A nanobody against a C_GCAxxG_C_C family protein

The surface that this nanobody covered was a patch of helices and adjoining loops on a C_GCAxxG_C_C family protein from Eubacteriales. It mixed hydrophobic side chains with charged groups and exposed backbone.

The target sequence, possibly one domain of a larger protein: MNREQAARKKHNSGYSCASAVYSAFNDVVSGTSPIPRSEDGKCGAVLAAEKVLRQLGYNSQAFDQQFVRQFGSLKCDELRRARYSCNDLVGVAADFAAKTINN

The starting nanobody, numbered sequentially and not by an antibody scheme: QVQLQESGGGLVQAGGSLRLSCAASGTTISINKTGWYRQAPGKERELVAGINKKGSINYADSVKGRFTISRDNAKNTVYLQMNSLKPEDTAVYYCAVFYKQTGGGSDTKVYWGQGTQVTVSS

Backbone model:
């Protein structure tokens, strides 16, 4: 099961967006799931993916740009207004983080 | 099956030097991203120095000019030479190997050593 599938499955089982994304990388990073305190209204899935990348020493700028190209925003309010599924945001955030690590 | 063995940590006075070694088995470090990370008490683990698959090297800003990462492909070992050590360098140091199985579809795995303590006294 790849990172996207793992994150979507955890989210469907009741994990928050942030926890679903972060826990999909438990074998790669150490520590507990991130506290879901929003920074500048950022989506929890984005915050968790950025934390994974930061802990591994990657710049998250490419991830952020790719996510914005796909969804138009990093901000929770804007993503909700655009009516994107939270599960899709979780899955794509995990996938983009995994692809950054794979490169 | 990948195993990493760190060595070379210890206690040293500020201004001193240490050389860390990480011997790898079950993978070839010359074709994988490898690096050194550190974790101080109460802090997140952070990248110190890395070598990517193409041999390009990057350092954390806090260690540039003082630390040097290298590898010996014949010994399948990665090193961290640490000079001009400061008390803020005190941490457990971990080596890591990023491995992606050939054949597509698999996510990259990261393998960690057990860590070696570095303590820099003033």
């Amino acid at each position: 099961m790849n990172r996207e599938q793992a994150a979507r499955k955890k989210h469907n089982s009741g994990y928050s967006c942030a926890s679903a994304v972060y826990s999909a990388f438990n074998d790669v990073v150490s520590g507990t799931s991130p506290i879901p305190r929003s920074e500048d209204g950022k989506c929890g899935a984005v915050l968790a993916a950025e934390k994974v990348l930061r802990q591994l020493g990657y710049n998250s700028q490419a991830f952020d740009q790719q996510f914005v190209r796909q969804f138009g925003s990093l901000k929770c309010d804007e993503l909700r207004r655009a009516r994107y599924s939270c599960n899709d945001l979780v899955g794509v955030a995990a996938d983009f983080a995994a692809k950054t690590i794979n490169n | 099956q990948v195993q990493l063995q760190e060595s070379g940590g210890g206690l040293v006075q500020a201004g001193g030097s240490l050389r860390l070694s990480c011997a790898a088995s079950g993978t070839t470090i010359s074709i994988n991203k490898t690096g050194w990370y550190r974790q101080a008490p109460g802090k997140e683990r952070e990248l110190v120095a890395g070598i990517n698959k193409k041999g390009s090297i990057n350092y954390a800003d806090s260690v540039k000019g003082r630390f040097t990462i290298s590898r010996d492909n014949a010994k399948n070992t990665v090193y961290l030479q640490m000079n001009s050590l400061k008390p803020e360098d005190t941490a457990v140091y971990y080596c890591a190997v990023f491995y992606k199985q050939t054949g597509g579809g698999s996510d990259t795995k990261v393998y960690w050593g057990q860590g070696t303590q570095v303590t820099v006294s003033s």

At the start, the binder's CDR3 lay against target Asn2, Arg3, Val28, Tyr58, Ile101 and Asn102, while its framework reached the stretch from Lys51 to Gly57. All structures and outcomes here were computed, not measured in an experiment. Each candidate carried one substitution and was compared with the best design so far.

The first candidate, p.Lys33His, changed a CDR1 lysine that hydrogen-bonded to target Tyr58. It was predicted to impair binding severely. No reliable pose emerged, but histidine may have been too short to keep that bond, and it is usually uncharged.

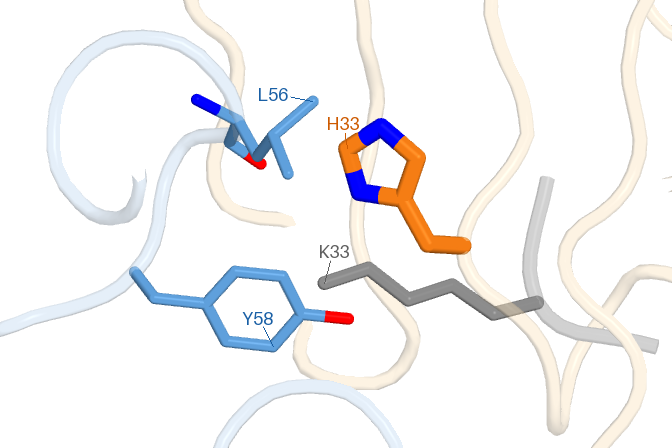
The p.Lys33His site, with the old side chain in gray, the new one in orange, and target Leu56 and Tyr58 in blue. Each close-up shows one of several predicted models, with close polar atoms joined by dashes; the text counts only contacts that most of the models share.

In CDR3, p.Gly105Asn replaced a glycine with no steady contact with the target. Predicted affinity increased greatly, and this became the best design so far. The asparagine only grazed target Asn2, but other contacts shifted. Binder Val110 and Trp112 gained hydrogen bonds to target Asp27, each involving backbone, and Val110 settled against Leu56. Meanwhile, binder Leu47 left target Gly57, and binder Asp107 lost its salt bridge to Arg3. Replacing a flexible glycine may have favored a loop shape that fitted better.

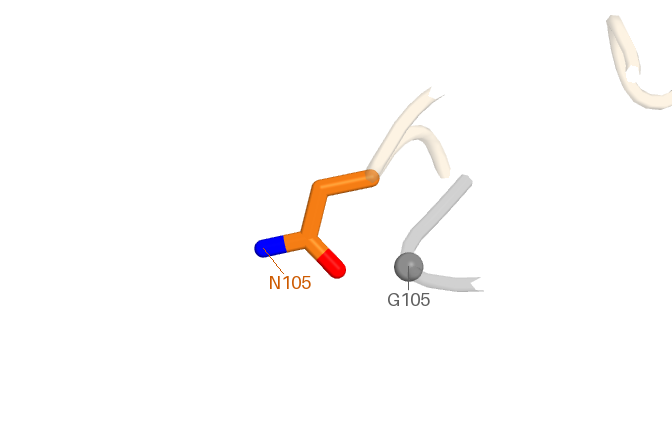
The p.Gly105Asn site, with no target residue near enough to be drawn.

With p.Lys33Arg, the lysine bonded to target Tyr58 gave way to another long, positive side chain. Predicted binding was essentially unchanged, and lysine stayed. Arginine kept the hydrogen bond and also rested against the tyrosine. Binder Leu47 returned to target Gly57, but binder Phe98 lost touch with Tyr58, so gains and losses may have canceled.

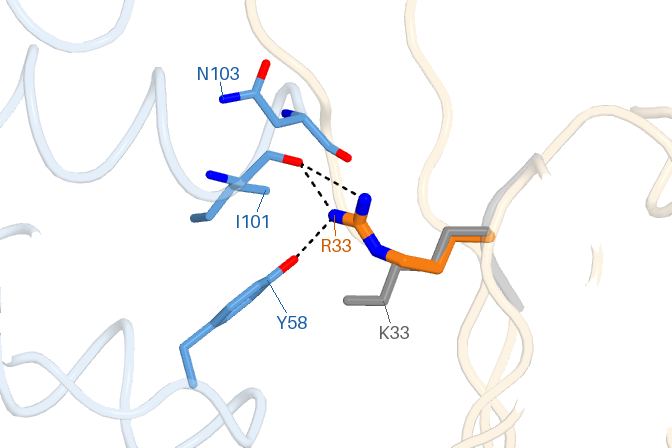
The p.Lys33Arg substitution with target Tyr58, Ile101 and Asn103.

Next, p.Asp107Tyr altered a CDR3 aspartate that hydrogen-bonded to the backbone of target Arg3 and to Asn102, and lay against Arg3 and Ala98. This candidate came out far behind in the prediction, with no trustworthy pose. A bulky ring probably could not reproduce the bonds of a compact carboxylate there.

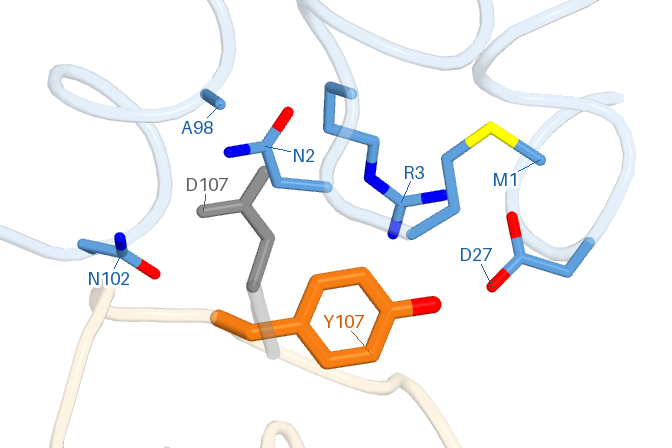
The p.Asp107Tyr substitution among target residues including Arg3, Ala98 and Asn102.

The substitution p.Phe98Ser removed a CDR3 ring that nestled against target Leu56, Tyr58 and Ile101. It was predicted to destabilize the complex greatly. The binder could not be placed with confidence, plausibly because a small polar serine left this hydrophobic cluster uncovered.

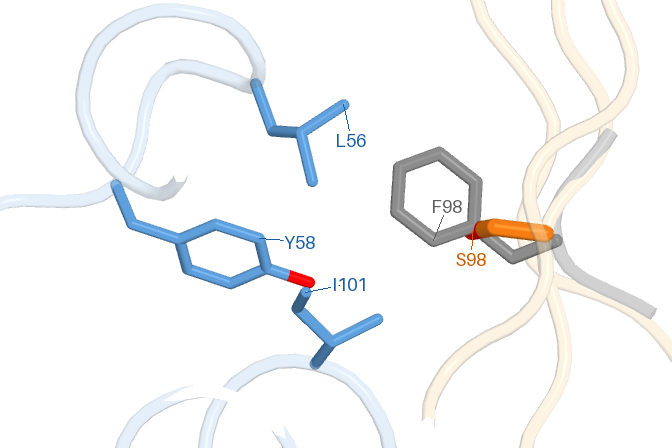
The p.Phe98Ser variant laid onto the earlier design's pose, with target Leu56, Tyr58 and Ile101.

Another candidate, p.Asp107Trp, revisited the aspartate that touched target Arg3, Ala98 and Asn102. It was expected to be a much weaker binder, and its pose was uncertain. Like tyrosine, tryptophan probably brought too much bulk while giving up the carboxylate's hydrogen bonds.

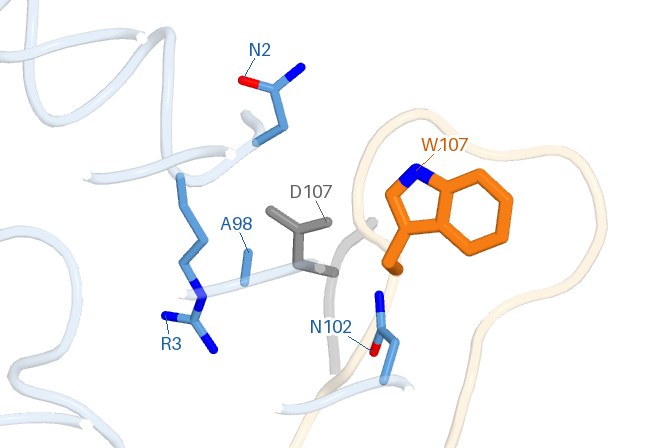
The p.Asp107Trp substitution with target Asn2, Arg3, Ala98 and Asn102.

One position along, p.Thr108Asp changed a threonine with several roles. Its backbone hydrogen-bonded to target Arg3 and Asn102, while its side chain bonded to Asn102 and fitted against both that residue and Ile101. Predicted affinity decreased sharply, and no dependable pose was found. Aspartate lacks threonine's methyl and hydroxyl groups, and its charge would likely sit poorly beside an isoleucine.

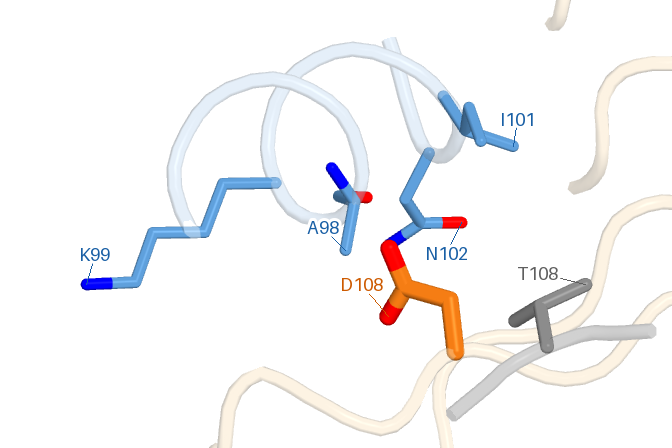
The p.Thr108Asp substitution with target Ala98, Lys99, Ile101 and Asn102.

Back in CDR1, p.Lys33Met exchanged the hydrogen-bond partner of target Tyr58 for a neutral chain of similar shape. The prediction put it far behind, without a convincing pose. Since methionine has much of lysine's reach, the missing charged, hydrogen-bonding tip was the likely cause.

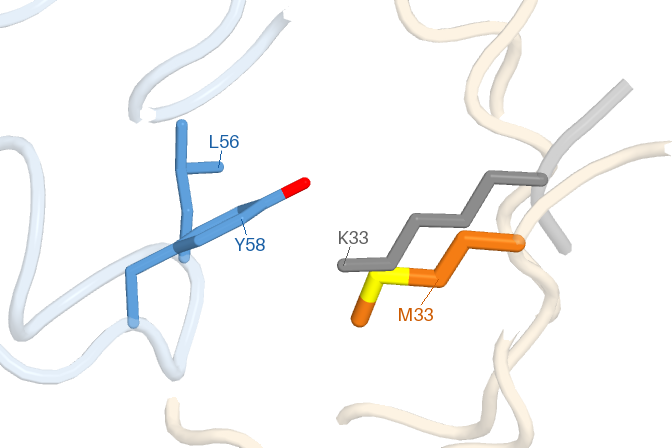
The p.Lys33Met substitution with target Leu56 and Tyr58.

In p.Thr108Tyr, an aromatic residue replaced the threonine held by target Arg3, Ile101 and Asn102. Binding was predicted to be badly impaired, and the binder's position was unresolved. Tyrosine has a hydroxyl too, but carries it on a long ring that probably could not fit where threonine did.

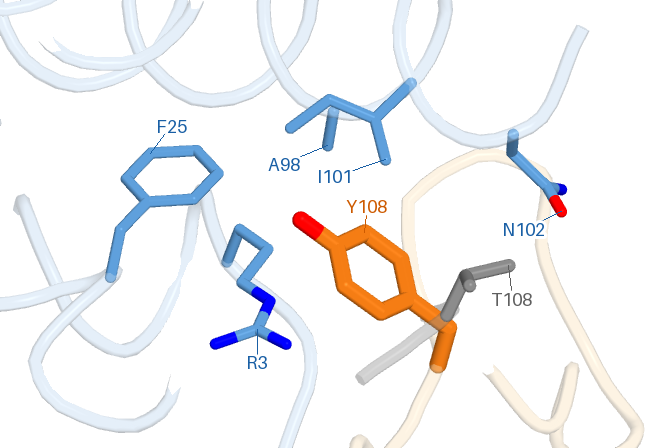
The p.Thr108Tyr substitution among target residues including Arg3, Ile101 and Asn102.

The candidate p.Phe98Leu put a smaller hydrophobic residue in place of the ring touching target Leu56, Tyr58 and Ile101. This was predicted to destabilize the complex heavily, leaving no reliable pose. Together with the serine result, it suggested that covering these residues took the breadth of a ring as well as hydrophobicity.

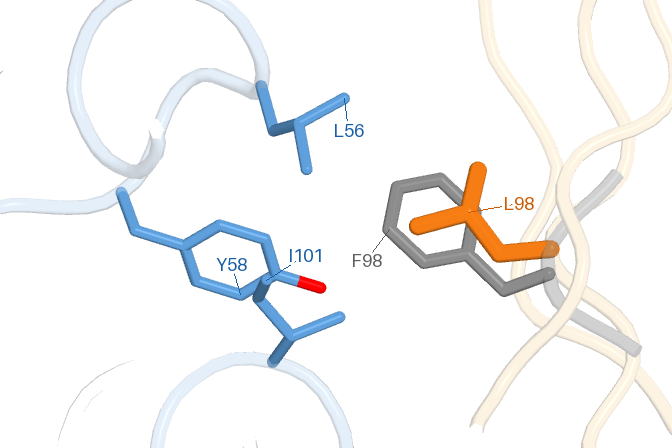
The p.Phe98Leu substitution with target Leu56, Tyr58 and Ile101.

With p.Asn105Met, the CDR3 asparagine that brushed target Asn2 became a nonpolar residue. A far weaker binder was expected. Methionine made no lasting contact with the target, yet losing so faint a touch hardly explained the drop. Asparagine tolerates unusual backbone angles and can bond to nearby backbone, so it may have supported the loop in a way that neither glycine nor methionine did.

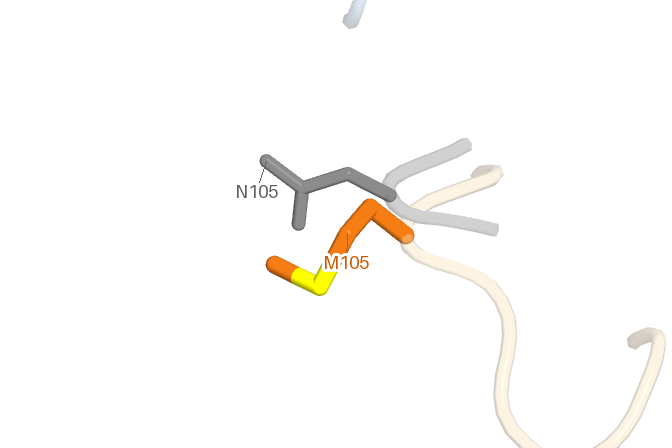
The p.Asn105Met site, with no target residue within drawing range.

Then p.Thr108Pro changed the threonine whose backbone and side chain together engaged target Arg3, Ile101 and Asn102. Predicted affinity decreased steeply, and no credible pose remained. Proline has neither a backbone NH nor a hydroxyl, and it restricts the chain, so it probably disrupted that hydrogen-bond network.

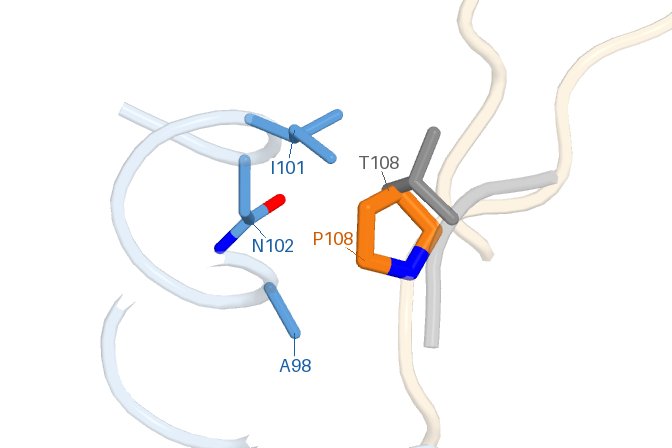
The p.Thr108Pro substitution with target Ala98, Ile101 and Asn102.

The substitution p.Lys33Leu set a branched hydrocarbon where lysine had bonded to target Tyr58. It came out far behind in the prediction, with the pose in doubt. Leucine's side chain cannot hydrogen-bond, which fitted the idea that this site needed a long, positively charged donor.

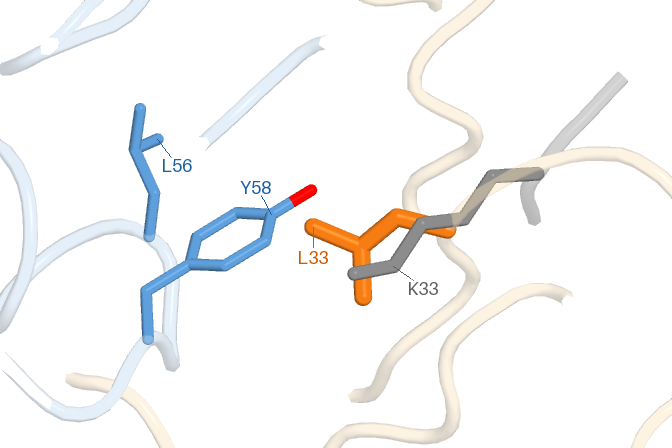
The p.Lys33Leu substitution with target Leu56 and Tyr58.

In CDR2, p.Asn58Lys replaced a binder asparagine that had no consistent contact with the target. It was predicted to improve binding and became the best design so far, retaining Asn105. The lysine hydrogen-bonded to the backbone of target Gly57. Its extra length likely let it reach a carbonyl that asparagine could not.

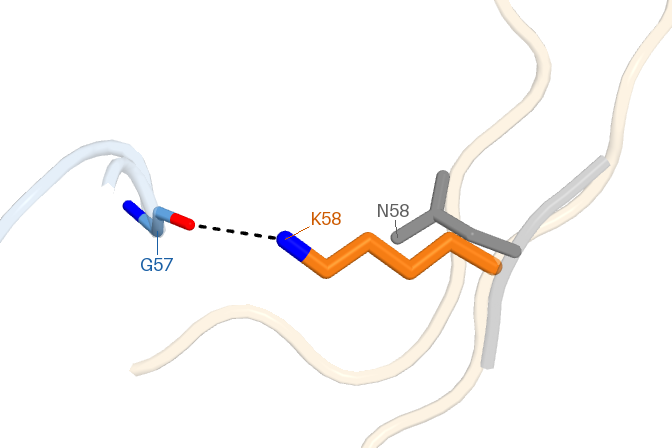
The binder's p.Asn58Lys substitution with target Gly57.

On this new background, p.Lys33Arg again replaced the lysine bonded to target Tyr58. Predicted affinity decreased, so the substitution was dropped. Arginine kept that bond and added another to the backbone of target Ile101, so the contacts did not explain the decline. An extra hydrogen bond need not be a net gain.

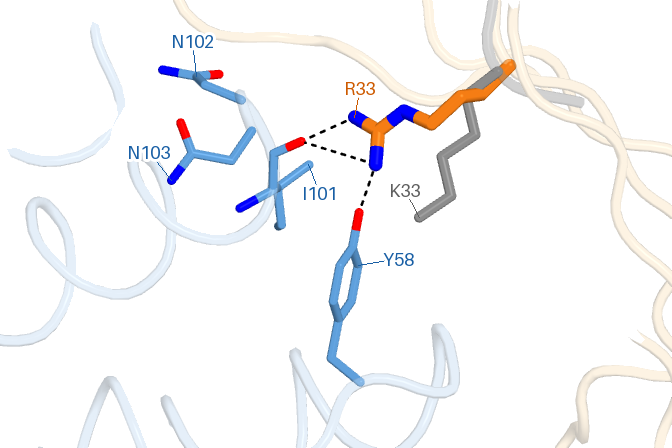
The p.Lys33Arg substitution with target Tyr58, Ile101, Asn102 and Asn103.

Also retried was p.Phe98Ser, at the ring that still lay against target Leu56, Tyr58 and Ile101. The complex was predicted to be greatly destabilized, again without a dependable pose. The added lysine apparently could not make up for the lost hydrophobic packing.

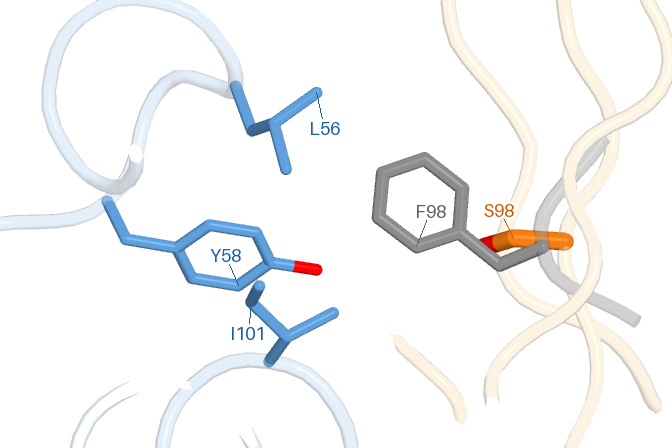
The p.Phe98Ser substitution with target Leu56, Tyr58 and Ile101.

The candidate p.Ser106Gly trimmed a CDR3 serine that made no steady contact with the target. It came out about level in the prediction and was not kept. Glycine made no steady contact either, while neighboring Asp107 gained a contact with target Asn2 and lost its hydrogen bond to Asn102, perhaps an even trade.

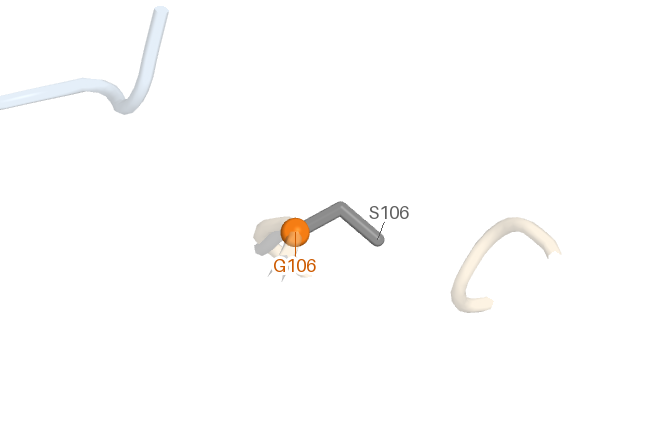
The p.Ser106Gly site, with no target residue close enough to appear.

The best design overall carried p.Gly105Asn and p.Asn58Lys. It was expected to be a much stronger binder than the starting nanobody, and its interface was modelled with confidence.

Its sequence: QVQLQESGGGLVQAGGSLRLSCAASGTTISINKTGWYRQAPGKERELVAGINKKGSIKYADSVKGRFTISRDNAKNTVYLQMNSLKPEDTAVYYCAVFYKQTGGNSDTKVYWGQGTQVTVSS

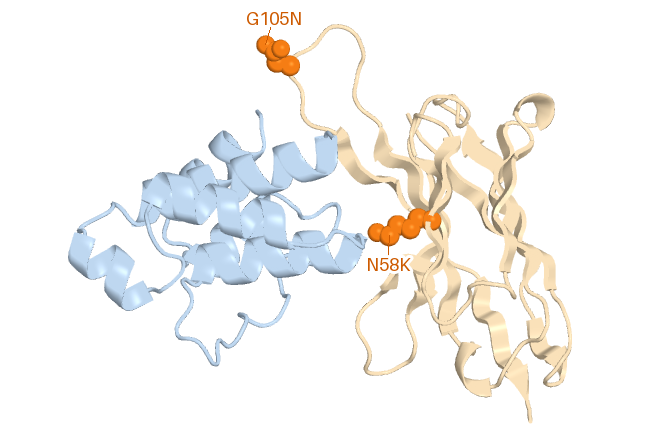
The final complex, with the target in pale blue, the binder in pale orange and the side chains that differ from the start as orange spheres.

Against this target, the predictions favored a broad hydrophobic ring at binder position 98, covering target Leu56, Tyr58 and Ile101. They favored compact polar residues beside target Arg3 and Asn102, namely Asp107 and Thr108, and long positive ones toward target Tyr58 and the Gly57 backbone, namely Lys33 and Lys58. Asparagine was preferred at binder position 105, possibly for loop shape. Binder Tyr37, Val110 and Trp112 also covered target Leu56, and binder Glu44 formed a salt bridge with target Arg54, though these positions were never varied.

The predictions disfavored serine or leucine at binder position 98, large aromatics at 107, aspartate, tyrosine or proline at 108, and methionine at 105. At 33, histidine, methionine and leucine were strongly disfavored, and arginine at best matched lysine.